User: What surface does this nanobody cover on its target, a C40 family peptidase/lipoprotein from Pasteurellaceae?

Target: MQNTMIKFLSHLGKMVSFCLIFSLLTLYSHNAMASLSTKAATPSQLAKSNKSSHINASQKVLNVYRQWAGTRYRLGGTSKAGIDCSAFVKTTMSAAFNVHLPRSTAEQRYSGRAIAKSELRPGDLVFFRKNHHVGVYVGGGKFVHAGSSTGVTIASLSDRYWAKTYTQSRRVL

Starting nanobody: QVQLQESGGGLVQAGGSLRLSCAASGSISSSDAVTWYRQAPGKQREWVATMISEDFAIYASSVEGRFTLSRDNAKNTVYLQMNSLKPEDTAVYYCNLTSDGRAYWGQGTQVTVSS

Structure prediction before any mutation:
């Protein structure tokens, strides 16, 4: 229970003071340090925390999309001159989450763990056309991808074509 | 199969405003993605904004805070409100719709911002 501090606080734009306090209260971090017993979150608090983390993950993916939107499709491409579906997913997951996926769709289809479509969260991978096409889910039934006819764009899982060709989803986070 | 018609372009002085419209020949569903692009003479086409949902859009950094997307479902029309226009905003503006895995493009509308 090491509670103990004391009792506080922030990042620390004014941390210089804390070093001095340490020499006086070393013992102490202990009565308020806050050994805070970790209170179990209520169902409502858990629901709010989960919603916030999904919004943050969605924003991270969409920030990468802002940099790549409209980039033409090119099979084998890896740049703003042209990019394919698995290269865009690899680039997105690296930039948004520091997750390093294999280059090809054929390898990405085995990454992480399989999840049900109903369990999708922003950052999950969605596969189409018998695992020959891949995108990144952003929530609200929407995903980002490099489409062969559209380039880098946003599409919907409820779009007739994408619903018909949906294959599986994978979680790598 | 879907036809798109942009309108609302024109000549405006720097600091002025224009509202572009993109009218679709059929319904624009919530599963459709609507995106605006622009192309200045001699430059590559660049992304401007994408409507993610009726309540959420994302914008290129060069236009964020100045441009706003909105949608009128009864008219099957998406609007791009352009405020605080700069000469650098001069371009042909294109509306793009993705539906049923396909992309549809309008013919473009010219926006010219004089200094």
């Amino acid at each position: 229970m090491q509670n103990t501090m004391i009792k506080f606080l922030s990042h620390l734009g004014k941390m210089v003071s804390f070093c001095l306090i340490f020499s006086l209260l070393t013992l102490y971090s202990h009565n308020a340090m806050a050994s805070l017993s970790t209170k179990a979150a209520t169902p409502s608090q858990l629901a709010k925390s989960n919603k916030s983390s999904h919004i943050n993950a969605s924003q991270k993916v969409l920030n990468v999309y802002r940099q790549w939107a409209g980039t033409r499709y090119r099979l084998g491409g890896t740049s703003k001159a042209g990019i394919d579906c698995s290269a865009f997913v690899k680039t997105t997951m690296s930039a948004a989450f520091n997750v390093h996926l294999p280059r090809s769709t054929a390898e990405q289809r085995y990454s992480g763990r399989a999840i049900a479509k109903s369990e999708l969260r922003p950052g999950d991978l969605v596969f189409f056309r018998k695992n020959h096409h891949v995108g990144v889910y952003v929530g609200g039934g929407k995903f980002v991808h490099a489409g062969s006819s559209t380039g880098v764009t946003i599409a919907s899982l409820s779009d007739r074509y994408w619903a018909k060709t949906y294959t599986q989803s994978r979680r790598v986070l | 199969q879907v036809q798109l018609q942009e309108s609302g372009g024109g000549l405006v002085q720097a600091g002025g405003s224009l509202r572009l419209s993109c009218a679709a020949s059929g319904s624009i569903s919530s599963s459709d993605a609507v995106t605006w692009y622009r192309q200045a003479p001699g430059k590559q086409r660049e992304w401007v904004a994408t409507m993610i949902s009726e309540d959420f859009a994302i914008y290129a950094s060069s236009v964020e805070g100045r441009f706003t997307l909105s949608r009128d479902n009864a008219k099957n029309t998406v609007y791009l409100q352009m405020n605080s226009l700069k000469p650098e905003d001069t371009a042909v503006y294109y509306c793009n719709l993705t539906s049923d895995g396909r992309a549809y493009w309008g013919q473009g509308t010219q926006v010219t911002v004089s200094s």

Expert: It covers target L62, Y65 and R66 on a helix, the adjoining loop, strand residues K142, T150 and I154, and the stretch from D159 to Y161. Every structure and effect here is predicted, with no measurements behind it. Numbering runs sequentially along each chain, without an antibody scheme.

User: Take the nanobody edits T50R and R102K together: keep or toss, compared with the baseline, the best design so far?

Expert: Toss; predicted binding worsens greatly. In the baseline, T50 in CDR2 packs against target Y65 and hydrogen-bonds to it, while R102 in CDR3 has no stable contact. The variant cannot be placed reliably. Losing threonine's contacts may matter, but neither edit is tested alone.

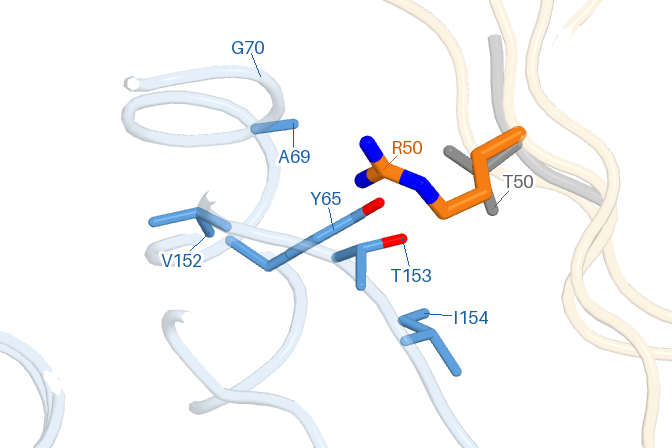
T50R near target Y65 and I154, with the designs superposed, the old side chain gray, the new one orange and target residues blue. The close-ups each come from a single predicted structure, whose polar contacts are dashed; the description keeps to bonds found in a majority of the models.

User: Imagine a variant differing only by A103L. How would its affinity compare?

Expert: Predicted affinity is far lower. A103 in CDR3 only grazes target S149 and T150, and with leucine no dependable pose emerges. There may be too little room for the larger side chain.

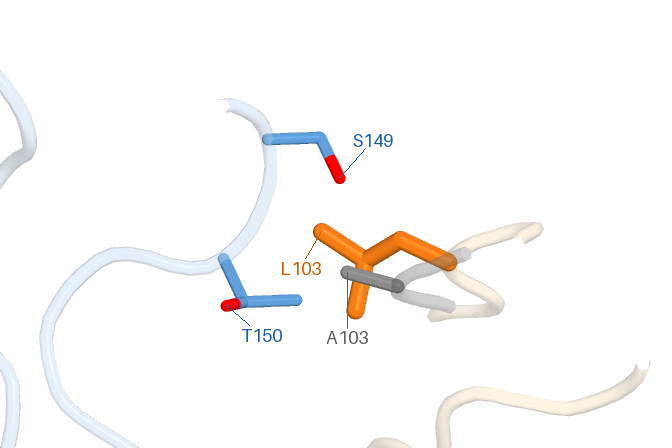
A103L beside target S149 and T150.

User: Are A33R and G101I together likely to reinforce the interaction?

Expert: No, they are predicted to undermine it. A33 in CDR1 brushes target I154, and the backbone of G101 in CDR3 hydrogen-bonds to target D159. The variant's placement is uncertain. Both edits add considerable bulk, and either could be responsible.

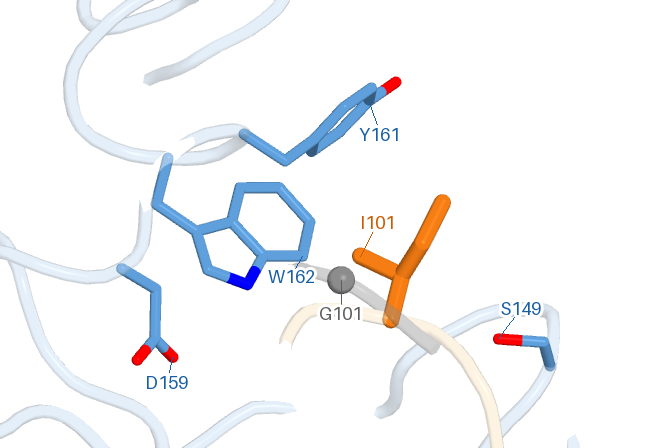
G101I with target S149, D159, Y161 and W162.

User: Which direction does binding move with I58D?

Expert: Sharply downward, in the prediction. I58 in CDR2 rests on target L62, Y65 and R66, whereas aspartate yields no reliable pose. Although an acid could pair with R66, this spot seems to need nonpolar packing more.

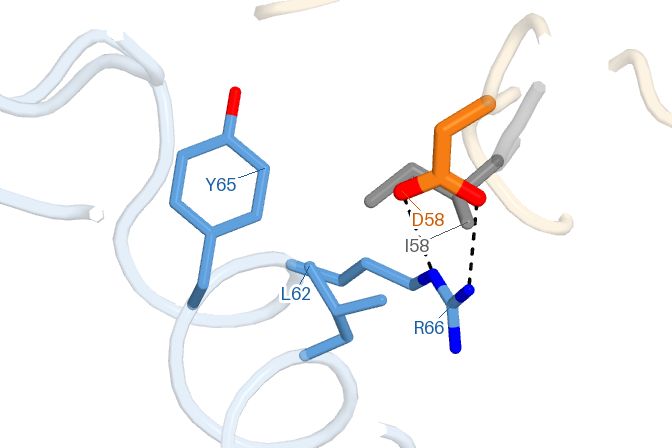
I58D beside target L62, Y65 and R66.

User: Is the I52R variant better, worse or the same?

Expert: Much worse, as modelled. I52 in CDR2 packs against target I154, and its backbone hydrogen-bonds to target K142. With arginine, the complex has no trustworthy arrangement. A long, positive side chain probably suits neither the greasy isoleucine nor the nearby lysine.

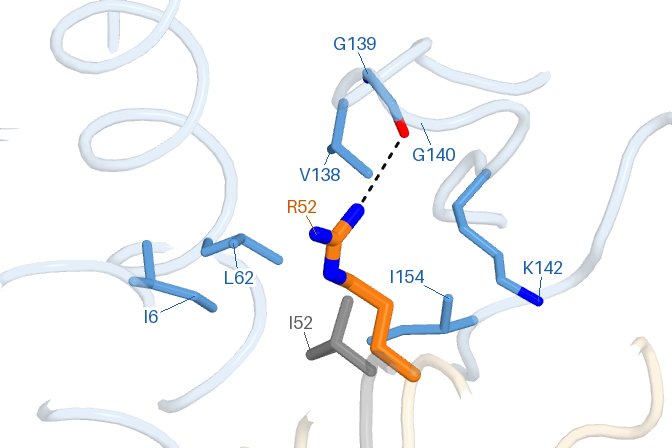
I52R with target L62, K142 and I154.

User: I58F: keep or toss?

Expert: Toss; computed binding falls steeply. Isoleucine's fit against target L62, Y65 and R66 gives way to an unresolved pose. Phenylalanine is also hydrophobic, so its broad, rigid ring is the likely difficulty.

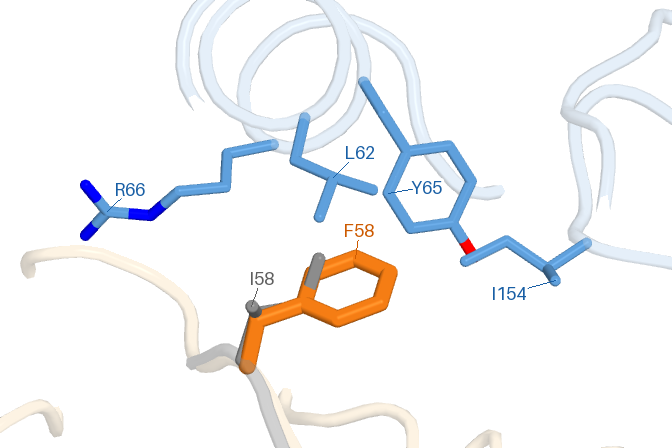
I58F near target L62, Y65 and R66, with the designs superposed.

User: Suppose the only edit is T50W. How does affinity compare?

Expert: Predicted affinity is roughly unchanged, but the nanobody sits differently. Where threonine bonds to target Y65, tryptophan lies against target L62, V138, G139 and K142. That new packing may offset what is lost, and it does not show that tryptophan fits the original pose. The baseline keeps T50.

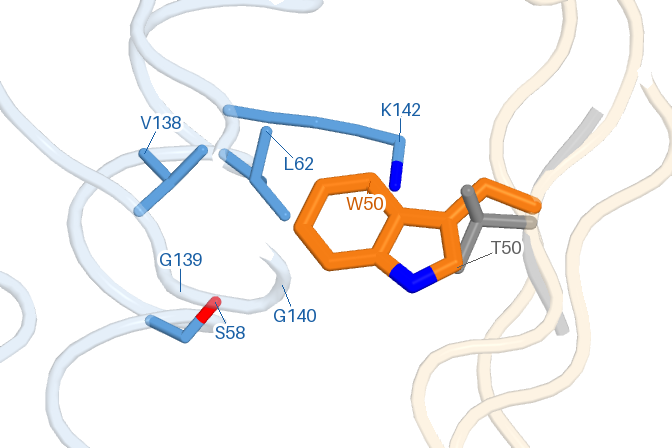
T50W with target L62, V138, G139 and K142, with the designs superposed.

User: Is T98L likely to strengthen the interaction?

Expert: No, it is predicted to weaken it severely. T98 in CDR3 packs against target T150, and the leucine variant finds no convincing placement. Leucine is longer and has no hydroxyl; either difference could count.

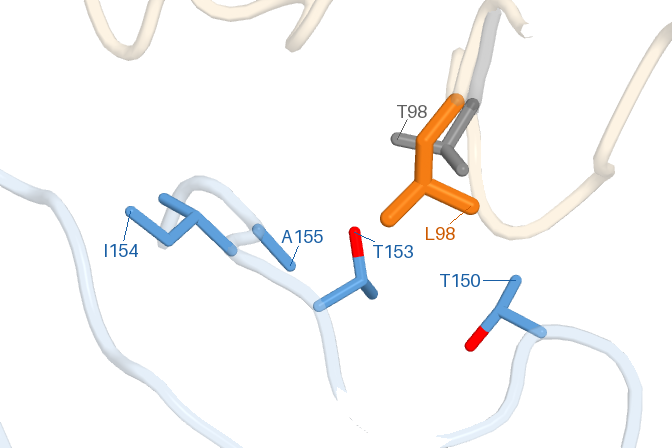
T98L beside target T150, T153 and I154.

User: Which way does binding go with S99R?

Expert: Strongly upward, by prediction, so this variant becomes the baseline. Position 99 in CDR3 makes only glancing contact with target D159, both before and after. Elsewhere, nanobody S31 gains packing on D159, and G101 loses its backbone bond to it.

These contacts do not explain so large a gain. Arginine may ease repulsion between D159 and the nanobody's acidic D32 and D100, but it forms no modelled salt bridge with the target.

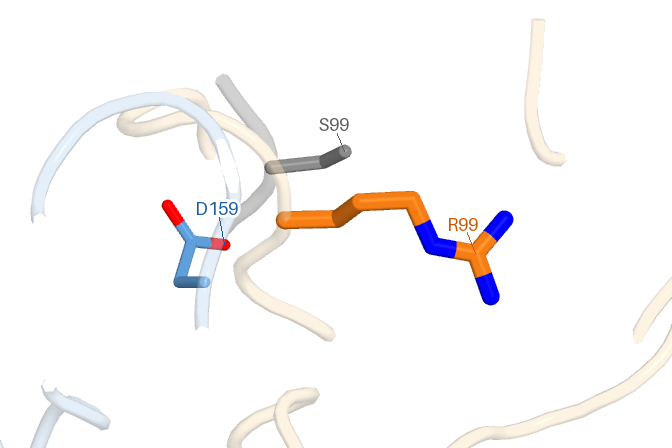
S99R beside target D159.

User: Is F56Q better, worse or the same against that baseline?

Expert: Better, as computed, and it is carried forward. F56 in CDR2 packs on target L62 in the starting design but has no consistent contact in the current baseline. Glutamine touches L62 lightly, and nanobody I52 now packs against that leucine. Removing the ring may let I52 settle there, while a polar side chain is more comfortable in water.

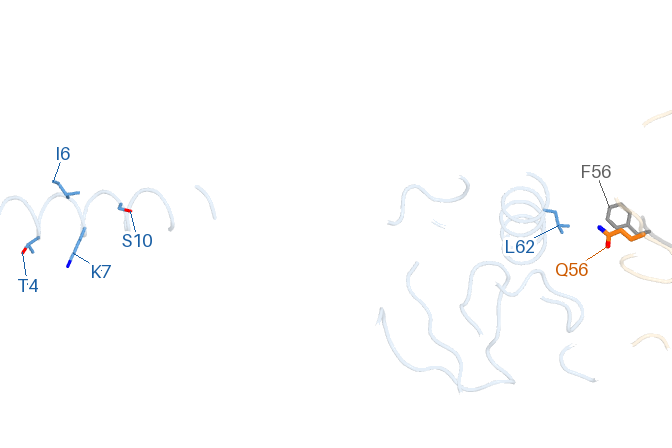
F56Q with target I6, K7 and L62.

User: I52N with Y59Q: keep or toss?

Expert: Toss; expected binding is far poorer. In the baseline, I52 packs on target L62 and I154 and bonds to K142 through its backbone. The backbone of Y59, also in CDR2, bonds to target R66. The variant has no credible pose. Losing nonpolar packing at position 52 would fit the I52R result, though Y59Q may contribute.

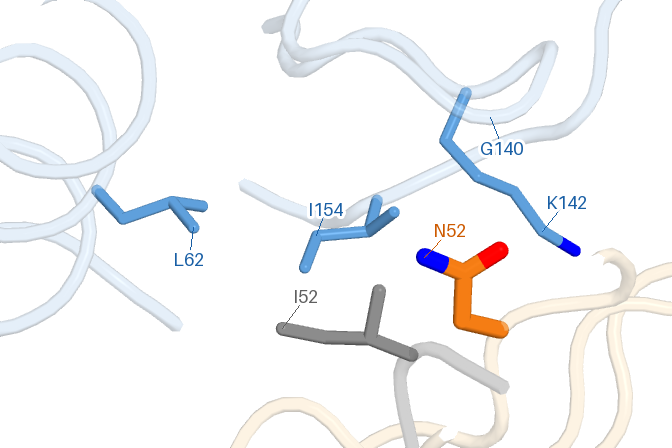
I52N with target L62, K142 and I154.

User: Imagine just I52L instead. How would affinity compare?

Expert: Predicted affinity is lower. Leucine retains the packing on target L62 and the backbone bond to K142 but loses target I154. Nanobody T50 also stops packing on target Y65. The two side chains are isomers, so where they branch appears to matter.

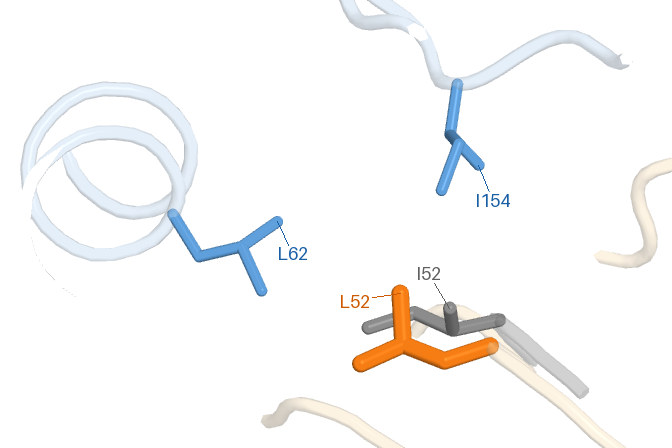
I52L beside target L62 and I154.

User: Is I58A likely to reinforce binding?

Expert: No, modelled binding suffers badly. Isoleucine spans target L62, Y65 and R66, while alanine just skims L62, and the pose shifts. The nanobody loses the packing of S31 on target D159 and of W47 on target A69, along with T50's hydrogen bond to Y65.

Nanobody S31 gains a backbone bond to target S156, and A33 gains packing on target K142 and A155, evidently without compensating. Alanine seems too small to hold the helix in place.

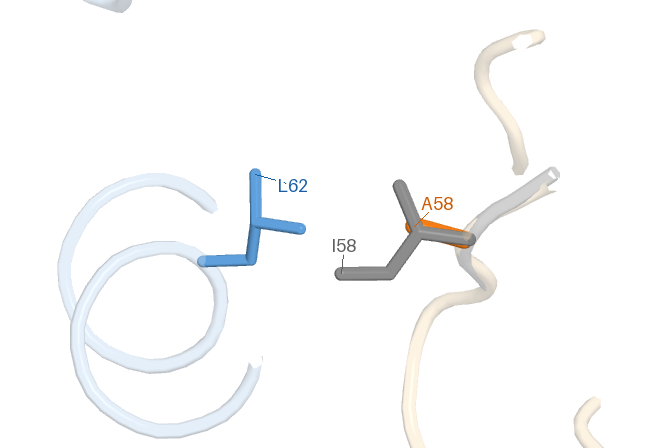
I58A near target L62, with the designs superposed.

User: Where does binding move with T98V?

Expert: Downward, in the prediction. Valine packs on target T150 just as threonine does, so the contacts leave this unexplained. It has nearly the same shape with a methyl replacing the hydroxyl, which suggests that polarity helps here. The extra length of T98L may account for its larger drop.

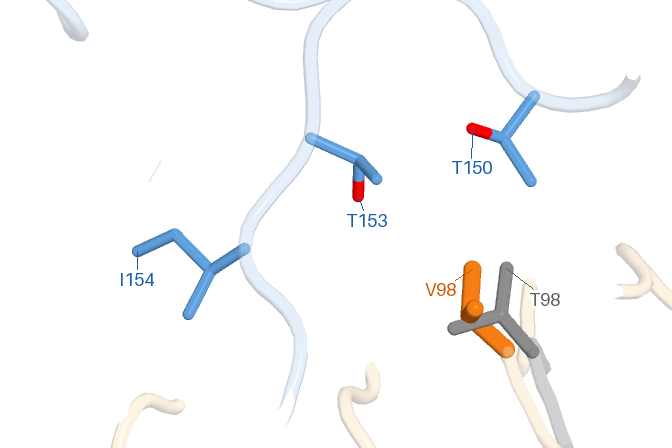
T98V beside target T150, T153 and I154.

User: Is the variant with I58V and G101A better, worse or the same?

Expert: Better, as predicted, and both edits are kept. Valine preserves isoleucine's packing on target L62 and R66 but gives up Y65. G101, whose backbone bonds to target S149 in the baseline, becomes an alanine that packs against target Y161 and W162 instead. A methyl against aromatic rings is a plausible benefit, but the two edits' effects cannot be separated.

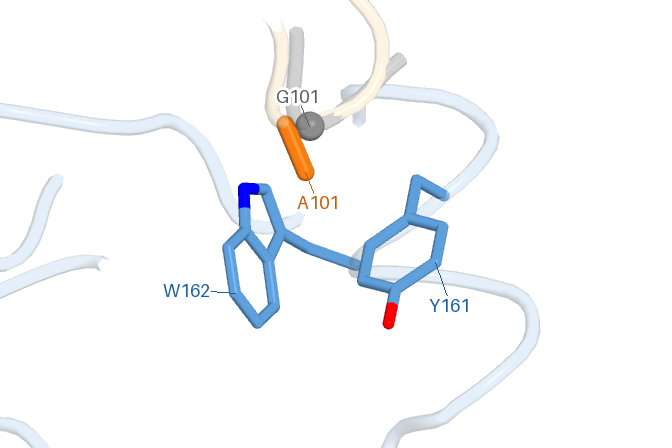
G101A beside target Y161 and W162.

User: Which design is best overall?

Expert: The one carrying F56Q, I58V, S99R and G101A. It is predicted to bind far better than the start, with a confidently modelled interface.

Final nanobody: QVQLQESGGGLVQAGGSLRLSCAASGSISSSDAVTWYRQAPGKQREWVATMISEDQAVYASSVEGRFTLSRDNAKNTVYLQMNSLKPEDTAVYYCNLTRDARAYWGQGTQVTVSS

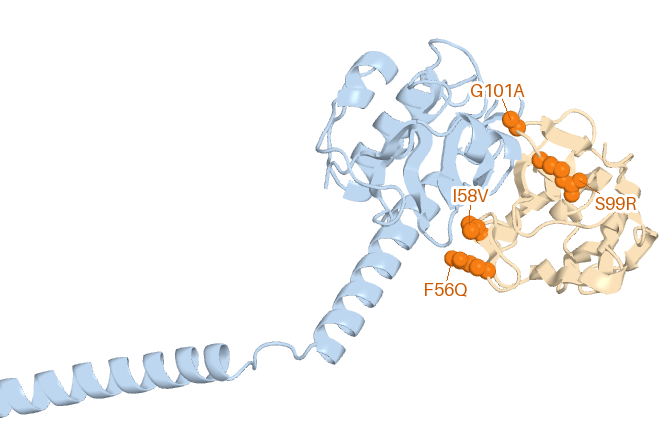
The final complex, with the target pale blue, the nanobody pale orange and side chains that differ from the start as orange spheres.

User: What does this target want from a binder?

Expert: The predictions favor compact, branched, nonpolar side chains against target L62, R66 and I154: isoleucine at nanobody position 52, and valine or isoleucine at 58. Around them, nanobody T50 bonds to target Y65, framework W47 and Y37 cover the helix and adjoining loop, and framework E64 forms a salt bridge with R66.

In CDR3, they favor threonine at 98 against target T150 and arginine at 99 near target D159. The best design also pairs D100 with target R160 and sets a small alanine at 101 against target Y161 and W162. At position 56 in CDR2, polar glutamine is preferred to phenylalanine.

They argue against arginine or even leucine at 52, an acid, a ring or alanine at 58, leucine or valine at 98, and leucine at 103. At 52, 58 and 98, shape appears to matter as well as hydrophobicity.